# Reading a minibinder's interface with a DUF4145 protein

The target, a DUF4145 domain-containing protein from Mesorhizobium: MRESRPFYRVFTVMRYEAAVQQIEAAIAAFHAGQFAVTITLAGAAEDMAPGKASGLWASIRDNPNRLVAENKAWVNRLNETRNWLKHDRAEDTRALVAFEAGVFILRAMDKWEPWTPPMIAFHDLWLSSPKLMRPEDYSPEVEE

The starting minibinder, 75 residues long: VQETLRKLKTEEAKRKYIAKVKRDIKILKALIEQFDIIIEALKKVTTISRATADRKIEFAKQFKRAFKQVLKELQ

This is the structural model for those sequences.
């Protein structure tokens, strides 16, 4: 008798479970310094969420700064790094920093409840970690 | 916040909304503090031009204003 082969096994996943898998993987990638992976997975989990909720990040998106002329330009700025990672763009390089990667995790977490222990721990880390925004993390090639 | 609380029909819904607002306030305050730190660092940085640093400061201020506006609405 042989072990069953994983290739033929059907894996059924609820949307919440799939989103949480991506968020937890994004958190692990964050701690490993893998910010491209972090932003890609967190962005995917954020985009899986149903509808437009009145969550924190929806409020930030919909309440543009008076200094940004158009709401579309503001939304594009909020998503620019995620879009650079997903699509053909003119810039051949882009600086990825811990602060921005963490913001993408928080954006995804805002869409999904309940939070798992790794998500709760990440929230607590974020609240206590001013080191995420150090001057050493900026280079002449970093554009915001 | 008070207007949204008035529209909620159950005590459970009110408790969940209040908890969410408190969590959001903490996140916004942390973001504002972190942007304050980076703005001050950019004022002192010498490894990039002042024009580049000033542009980055202006971008950071735009984000901070958006966070402050939402924070004001939640309080």
């Amino acid at each position: 008798m042989r072990e069953s082969r994983p290739f033929y096994r059907v894996f059924t996943v609820m949307r919440y479970e799939a989103a949480v898998q991506q968020i937890e993987a994004a958190i692990a990638a964050f701690h490993a310094g893998q910010f491209a992976v972090t932003i890609t997975l967190a962005g995917a989990a954020e985009d899986m969420a149903p509808g437009k909720a009145s969550g924190l990040w929806a409020s930030i998106r919909d309440n543009p700064n008076r200094l940004v002329a158009e709401n579309k330009a503001w939304v594009n700025r909020l998503n620019e790094t995620r879009n650079w990672l997903k699509h053909d763009r003119a810039e051949d390089t882009r600086a990825l920093v811990a602060f921005e990667a963490g913001v993408f995790i928080l954006r995804a977490m805002d869409k999904w409840e309940p939070w798992t222990p790794p998500m709760i721990a990440f929230h607590d880390l974020w609240l206590s970690s001013p080191k995420l925004m150090r001057p050493e993390d900026y280079s002449p090639e970093v554009e915001e | 916040v008070q207007e949204t609380l008035r529209k909620l029909k159950t005590e459970e819904a009110k408790r969940k909304y209040i908890a969410k607002v408190k969590r959001d306030i903490k996140i916004l305050k942390a973001l504002i503090e972190q942007f304050d730190i980076i703005i001050e660092a950019l004022k002192k940085v010498t490894t990039i031009s002042r024009a580049t640093a000033d542009r980055k400061i202006e971008f950071a201020k735009q984000f901070k204003r958006a966070f402050k506006q939402v924070l004001k609405e939640l309080q």

The site is largely helical. The binder's helix 2 lies along a hydrophobic surface that includes target Leu56, Phe99 and Trp126, with acidic Asp110 and Glu113 at one end. Helix 3 faces target Trp57, Ile60, Asn63, Trp74 and Arg77.

All structures and changes in binding described here are computed, not measured. Each mutant alters the binder and is compared with the working design, the best so far, beginning with the starting sequence.

## The central surface and its rim

What happens with Lys26 to Trp and Phe67 to Trp?

Prediction: The mutant is expected to be a weaker binder. Lys26 only grazes target Leu127, while Phe67 rests against target Trp57 and Ile60. Tryptophan may be too bulky there, but the mutant has no reliable modelled placement, and neither mutation is tested alone.

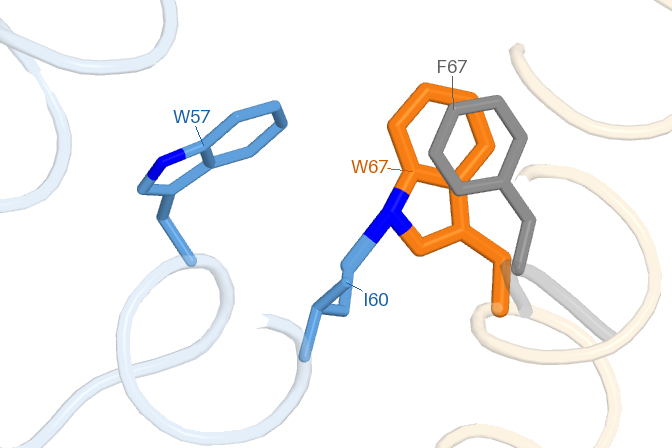
Phe67 to Trp beside target Trp57 and Ile60, with the old side chain gray, the new one orange and target residues blue. Dashes in these pictures mark polar contacts in a single prediction; the discussion ignores those that don't recur across predictions.

How do Val70 to Gln and Glu73 to Gln fare together?

Prediction: The pair is predicted to be neutral and is not kept. Gln70 retains valine's contact with target Ile60 but not Ser59, and position 73 loses its hydrogen bond to target Asn63. That bond seems to contribute little.

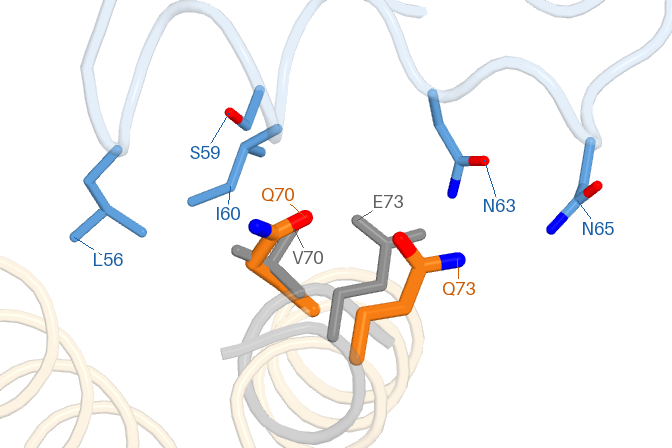
Val70 to Gln and Glu73 to Gln near target Ser59, Ile60 and Asn63.

What about Ile27 to Val with Val70 to Tyr?

Prediction: This mutant is less likely to bind, by the model. Ile27 sits against target Leu56 and His123, and Val70 against target Ser59 and Ile60. Shortening one could leave a gap and enlarging the other could crowd the interface, though the new contacts are uncertain.

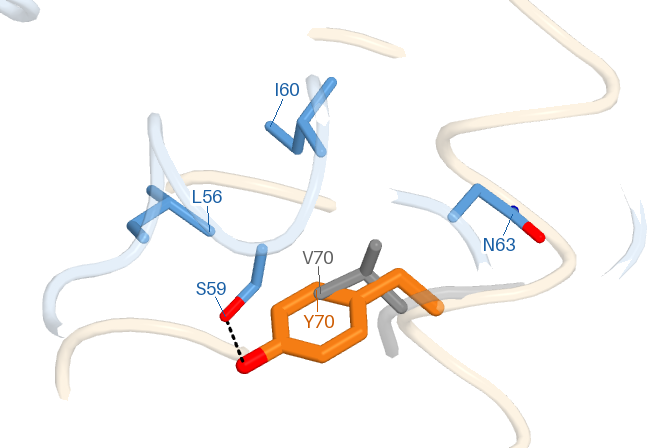
Val70 to Tyr near target Leu56, Ser59, Ile60 and Asn63.

What follows from Leu31 to Pro and Phe35 to Arg?

Prediction: A weaker binder is expected. Leu31 nestles among target Trp57, Phe99 and Trp126, and Phe35 also meets that phenylalanine. No dependable complex emerges, but proline tends to disrupt helices, and arginine's charge is probably costly on this aromatic surface.

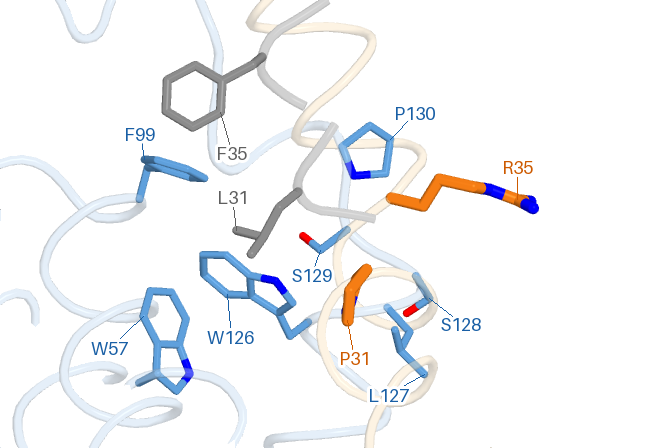
Leu31 to Pro and Phe35 to Arg, overlaid on the earlier pose, with target Trp57, Phe99 and Trp126.

What does Arg23 to Leu do alone?

Prediction: It is predicted to be deleterious. Arg23 forms a salt bridge with target Glu113 and lies against target Trp115. The model cannot place the mutant with confidence; short, branched leucine may lack the reach this position needs.

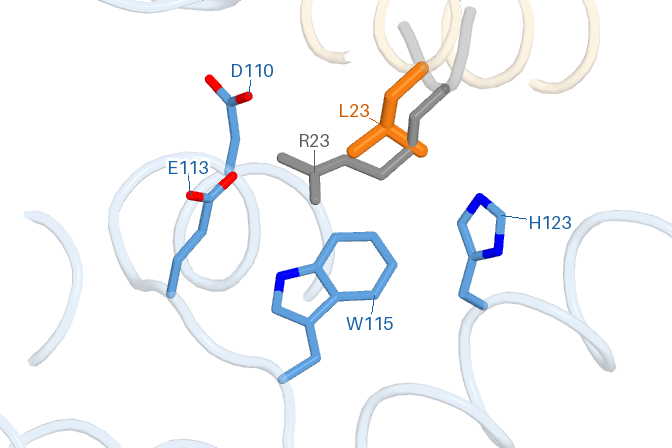
Arg23 to Leu near target Glu113, Trp115 and His123.

And Arg23 to Lys with Ala66 to Met?

Prediction: By the model, binding is less likely, so the starting sequence remains the working design. Lysine keeps the charge but lacks arginine's flat end group, and methionine adds bulk where Ala66 meets target Trp74. Either could matter, and no trustworthy structure settles it.

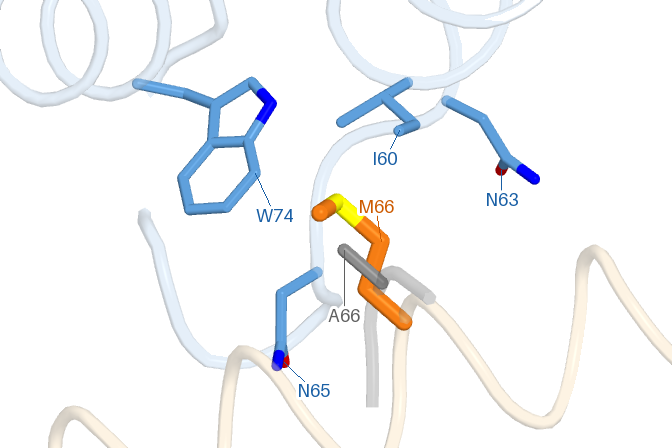
Ala66 to Met, overlaid on the earlier pose, with target Ile60, Asn63, Asn65 and Trp74.

## The flanking loops

How does the binder respond to Ile38 to Leu and Arg65 to Asp?

Prediction: It is expected to be a far stronger binder and becomes the working design. Leu38 keeps the contact with target Met133 and trades target Tyr138 for Phe99. Asp65 only brushes target Asn65, where arginine lay closely. Elsewhere, binder Ile27 leaves target Leu56 for Leu106, Trp126 and Leu127. This suggests helix 2 settles better into the hydrophobic surface, though neither mutation can take sole credit.

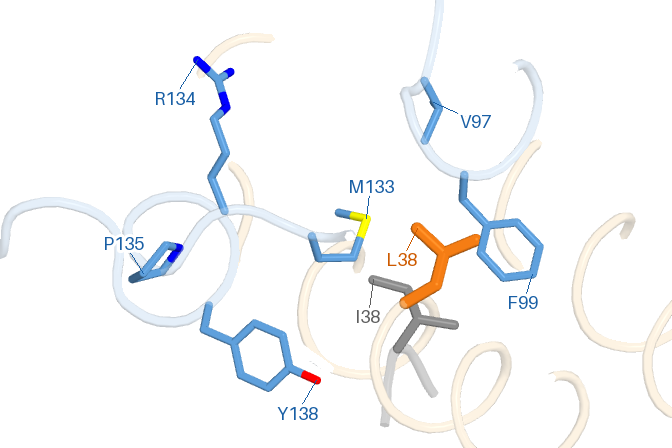
Ile38 to Leu among target Val97, Phe99, Met133 and Tyr138.

What comes of Ile37 to Val with Lys56 to Arg?

Prediction: The pair is predicted to be deleterious. Lys56 lies along target Ala95 and Val97 and hydrogen-bonds to the Ala95 backbone; arginine exchanges all this for a hydrogen bond to target Tyr138. Position 37 moves from skimming target Tyr138 to resting on Met133. Losing lysine's fit may outweigh these gains.

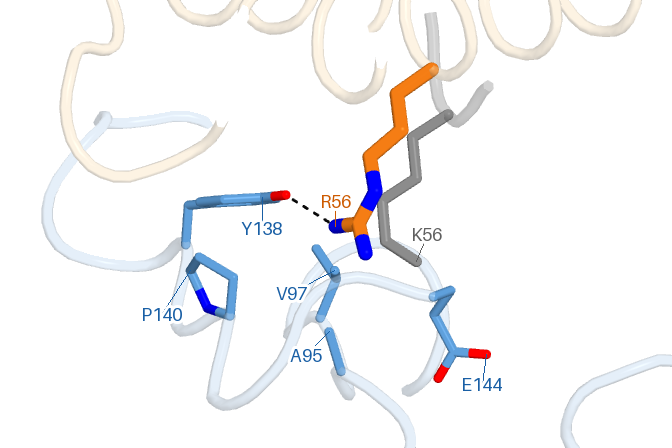
Lys56 to Arg with target Ala95, Val97 and Tyr138.

What is the effect of Lys20 to His?

Prediction: The mutant is expected to bind more weakly. A salt bridge with target Asp110 gives way to a hydrogen bond with target Glu113. Histidine, shorter and mostly uncharged, probably complements this acidic patch less well.

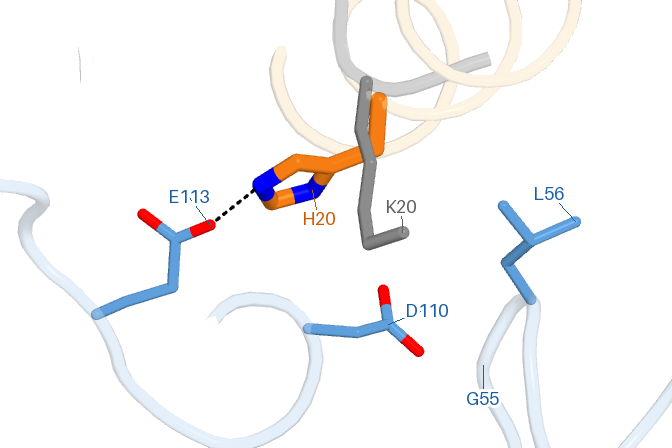
Lys20 to His near target Asp110 and Glu113.

And the same substitution elsewhere, Lys61 to His?

Prediction: It is predicted to be neutral and is left behind. Lys61 has no consistent target partner and histidine merely grazes target Leu67, so little changes at the interface.

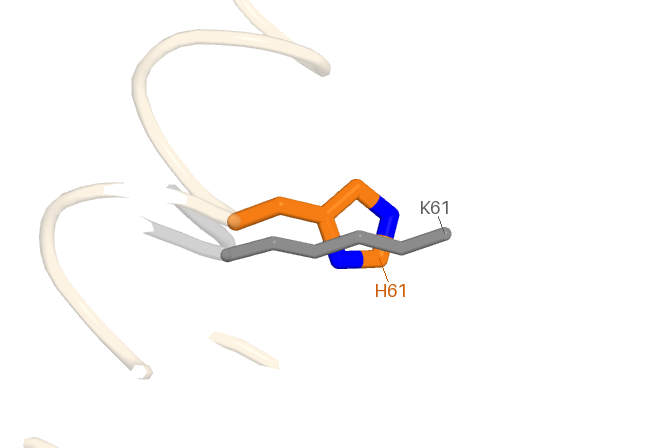
Lys61 to His, with no target residue close enough to draw.

## Along the paired helices

How do Leu31 to Val and Lys44 to Leu fare?

Prediction: The mutant is less likely to bind, by the model. Val31 still meets target Phe99 and Trp126 but no longer reaches Leu106, and position 44 loses a glancing contact with target Tyr138. Binder Ala30 gains target Trp126, while binder Ile27 loses target Leu127. Valine may underfill the hydrophobic center.

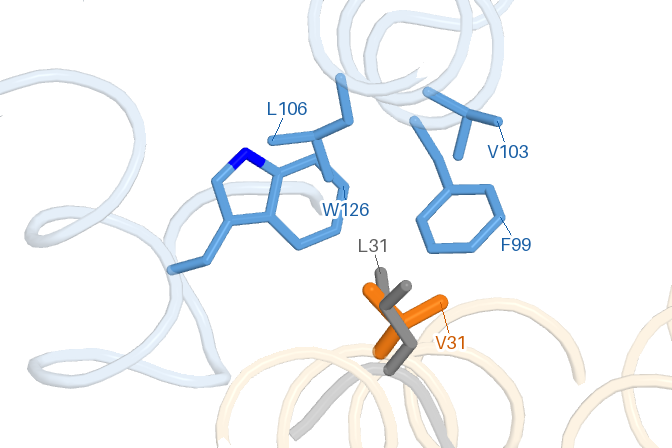
Leu31 to Val with target Phe99, Val103, Leu106 and Trp126.

What about Asp24 to Ile with Glu73 to Tyr?

Prediction: A much weaker binder is expected. Asp24 touches target Leu56 and lies near the like charge of target Asp110, while Glu73 now scarcely reaches target Asn63. Removing a repulsion might seem helpful, so these contacts do not explain the result, and the mutant's own placement is uncertain.

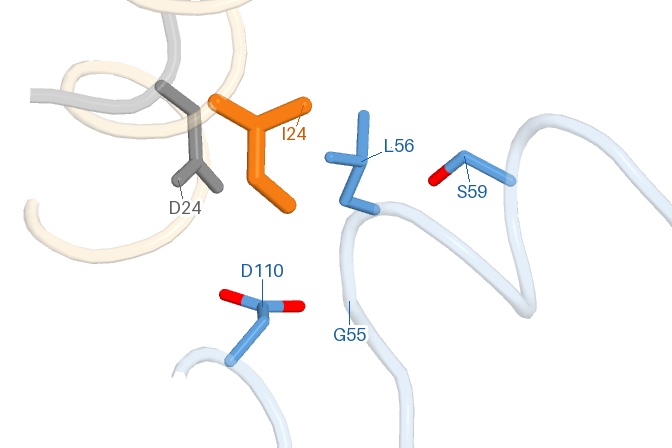
Asp24 to Ile near target Leu56, Ser59 and Asp110.

What happens with Leu31 to Ile and Val70 to Phe?

Prediction: Together they are predicted to be strongly deleterious. Leu31 fits against target Phe99, Leu106 and Trp126, and Val70 against target Ser59, Ile60 and Asn63. Branching near the backbone at 31, or a ring at 70, could spoil the fit, but no reliable complex shows which.

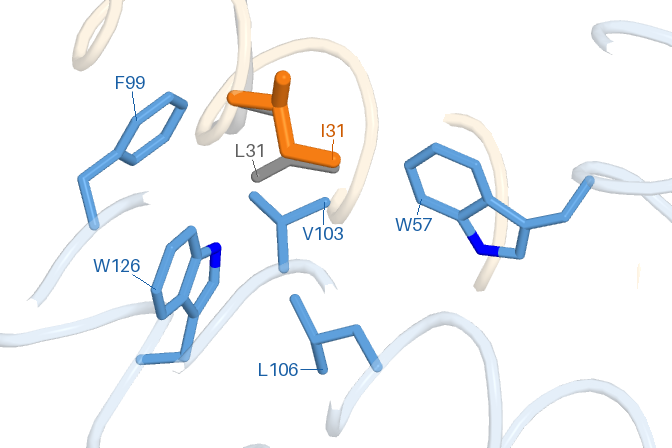
Leu31 to Ile among target Trp57, Phe99, Leu106 and Trp126.

What follows from Phe59 to Leu and Ala66 to Tyr?

Prediction: Binding is far less likely, by the model. Phe59 lies against target Arg77, and Ala66 against target Trp74. The new arrangement is unresolved, but this mutant and the Met66 one both hint at limited room at 66. Losing the ring beside arginine may also cost.

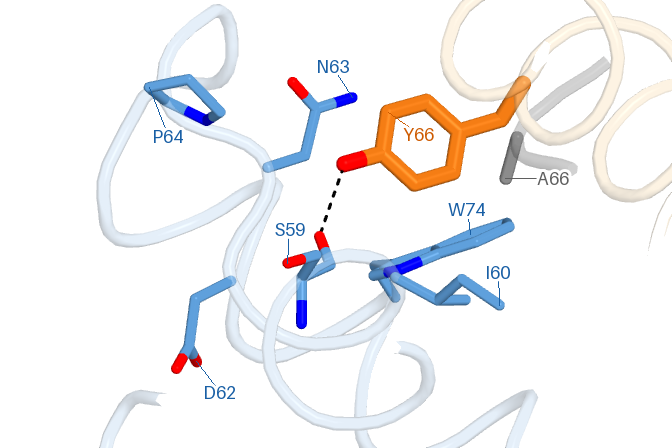
Ala66 to Tyr near target Ile60, Asn63 and Trp74.

## Around target Trp74 and Arg77, and across to helix 2

What does Arg55 to Asp do?

Prediction: It is predicted to be beneficial and joins the working design. Arg55 hardly touches target Arg77, whereas aspartate forms a salt bridge with it. Replacing a like charge with an opposite one probably explains the gain. Binder Phe59 also picks up target Trp74 and Leu78, although binder Lys56 now sits near positively charged target Arg94.

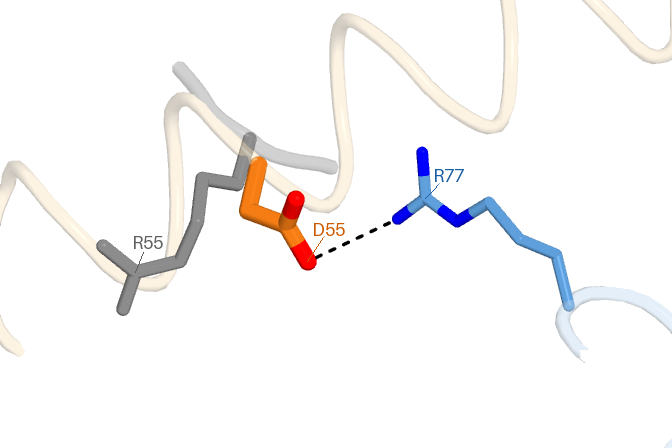
Arg55 to Asp beside target Arg77.

How does Gln69 to Tyr compare?

Prediction: The mutant is about as likely to bind, by the model, and is not adopted. A hydrogen bond to target Asn63 is replaced by packing against target Pro64 and Asn65, apparently an even trade.

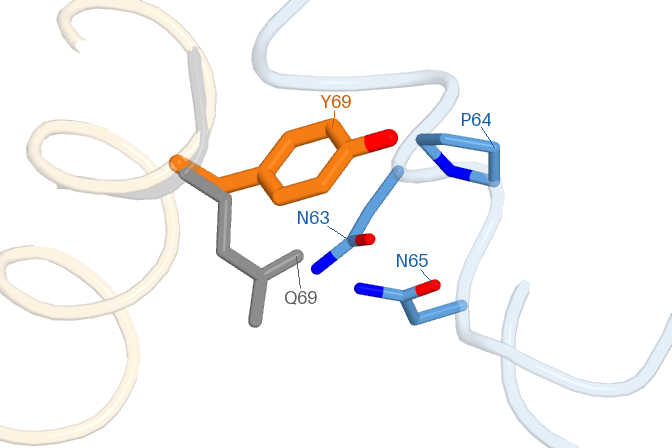
Gln69 to Tyr with target Asn63, Pro64 and Asn65.

What comes of Arg23 to Met with Phe63 to Tyr?

Prediction: The pair is predicted to be neutral, leaving the working design unchanged. Tyr63 keeps phenylalanine's contacts with target Trp57, Ile60, Trp74, Leu78 and Val103. Met23 retains target His123 but loses Trp115 and the Glu113 salt bridge, so that bridge seems dispensable here. Flexible methionine may fit better than leucine, though the surrounding sequence also differs.

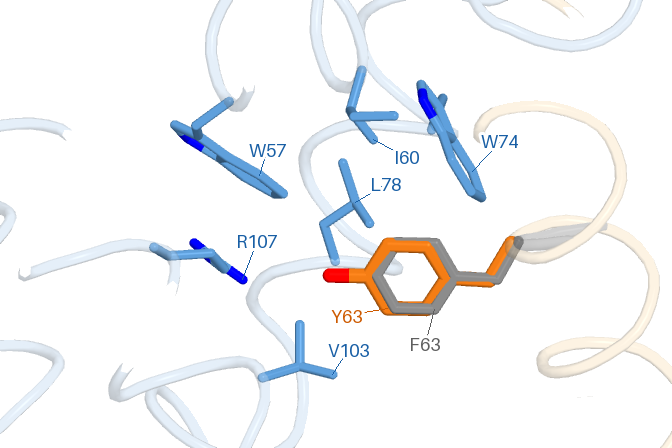
Phe63 to Tyr among target Trp57, Ile60, Trp74, Leu78 and Val103.

What about Phe35 to Leu and Phe63 to Leu?

Prediction: A stronger binder is expected, and both mutations are carried forward. Leu35 stays on target Phe99, while Leu63 keeps only target Trp74. Binder Leu38 gains target Val97, and binder Gln62 loses a hydrogen bond to target Arg77. The contacts alone do not explain the gain; smaller hydrophobic side chains may let the helices seat more comfortably.

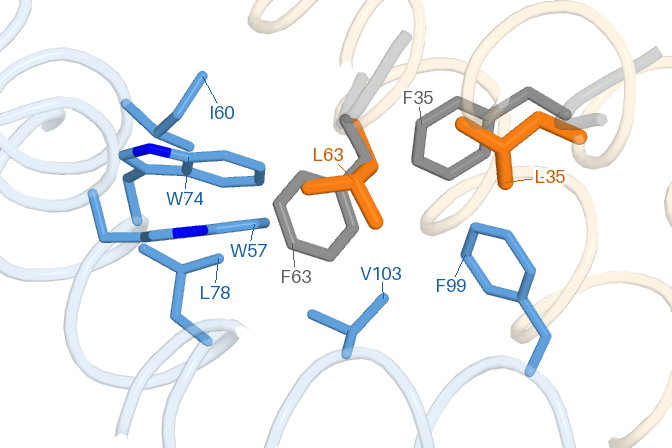
Phe63 to Leu and Phe35 to Leu with target Trp57, Trp74, Leu78 and Phe99.

How do Glu33 to Leu and Ile37 to Val fare?

Prediction: Binding is expected to stay about the same, and neither is kept. Position 33 loses its contact with target Pro130, and position 37 shifts a faint contact from target Pro130 to Arg134. Both seem peripheral.

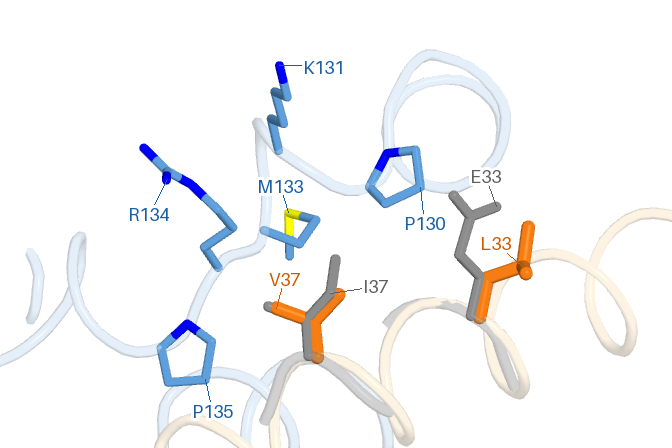
Ile37 to Val and Glu33 to Leu near target Pro130, Met133 and Arg134.

## The whole interface

The best design of the series: VQETLRKLKTEEAKRKYIAKVKRDIKILKALIEQLDILIEALKKVTTISRATADDKIEFAKQLKDAFKQVLKELQ

It carries Phe35 to Leu, Ile38 to Leu, Arg55 to Asp, Phe63 to Leu and Arg65 to Asp. Its interface is confidently modelled, and it is expected to be a far stronger binder than the start.

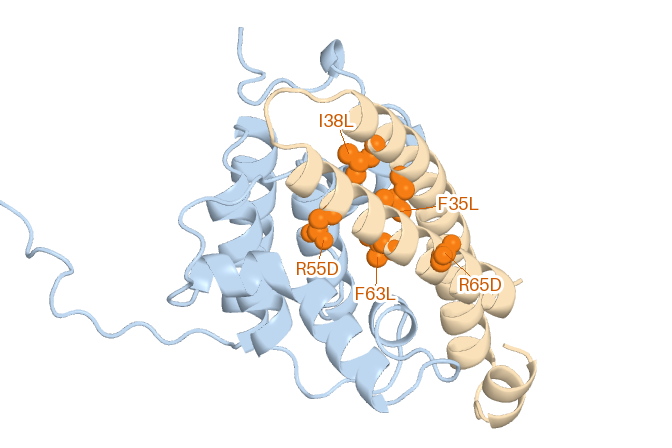
The final complex, target pale blue and binder pale orange, with side chains that differ from the start as orange spheres.

The predictions favor an aliphatic stripe on helix 2, with Ile27, Leu31, Leu35 and Leu38 covering the surface around target Phe99, Leu106 and Trp126. On helix 3, they favor hydrophobic Phe59 and Leu63 and a small Ala66 against target Trp74, with binder Phe67 and Val70 beside target Ile60. Most of these preferences rest on paired mutations.

Around that core, they favor complementary charges: binder Lys20 facing target Asp110, and binder Asp55 facing target Arg77. A long side chain seems to suit binder position 23, and lysine position 56, while 33, 61 and 69 appear tolerant.

They disfavor mutants that replace binder Leu31 or Asp24, put a charge at 35, enlarge 66 or 67, or place an aromatic ring at 70.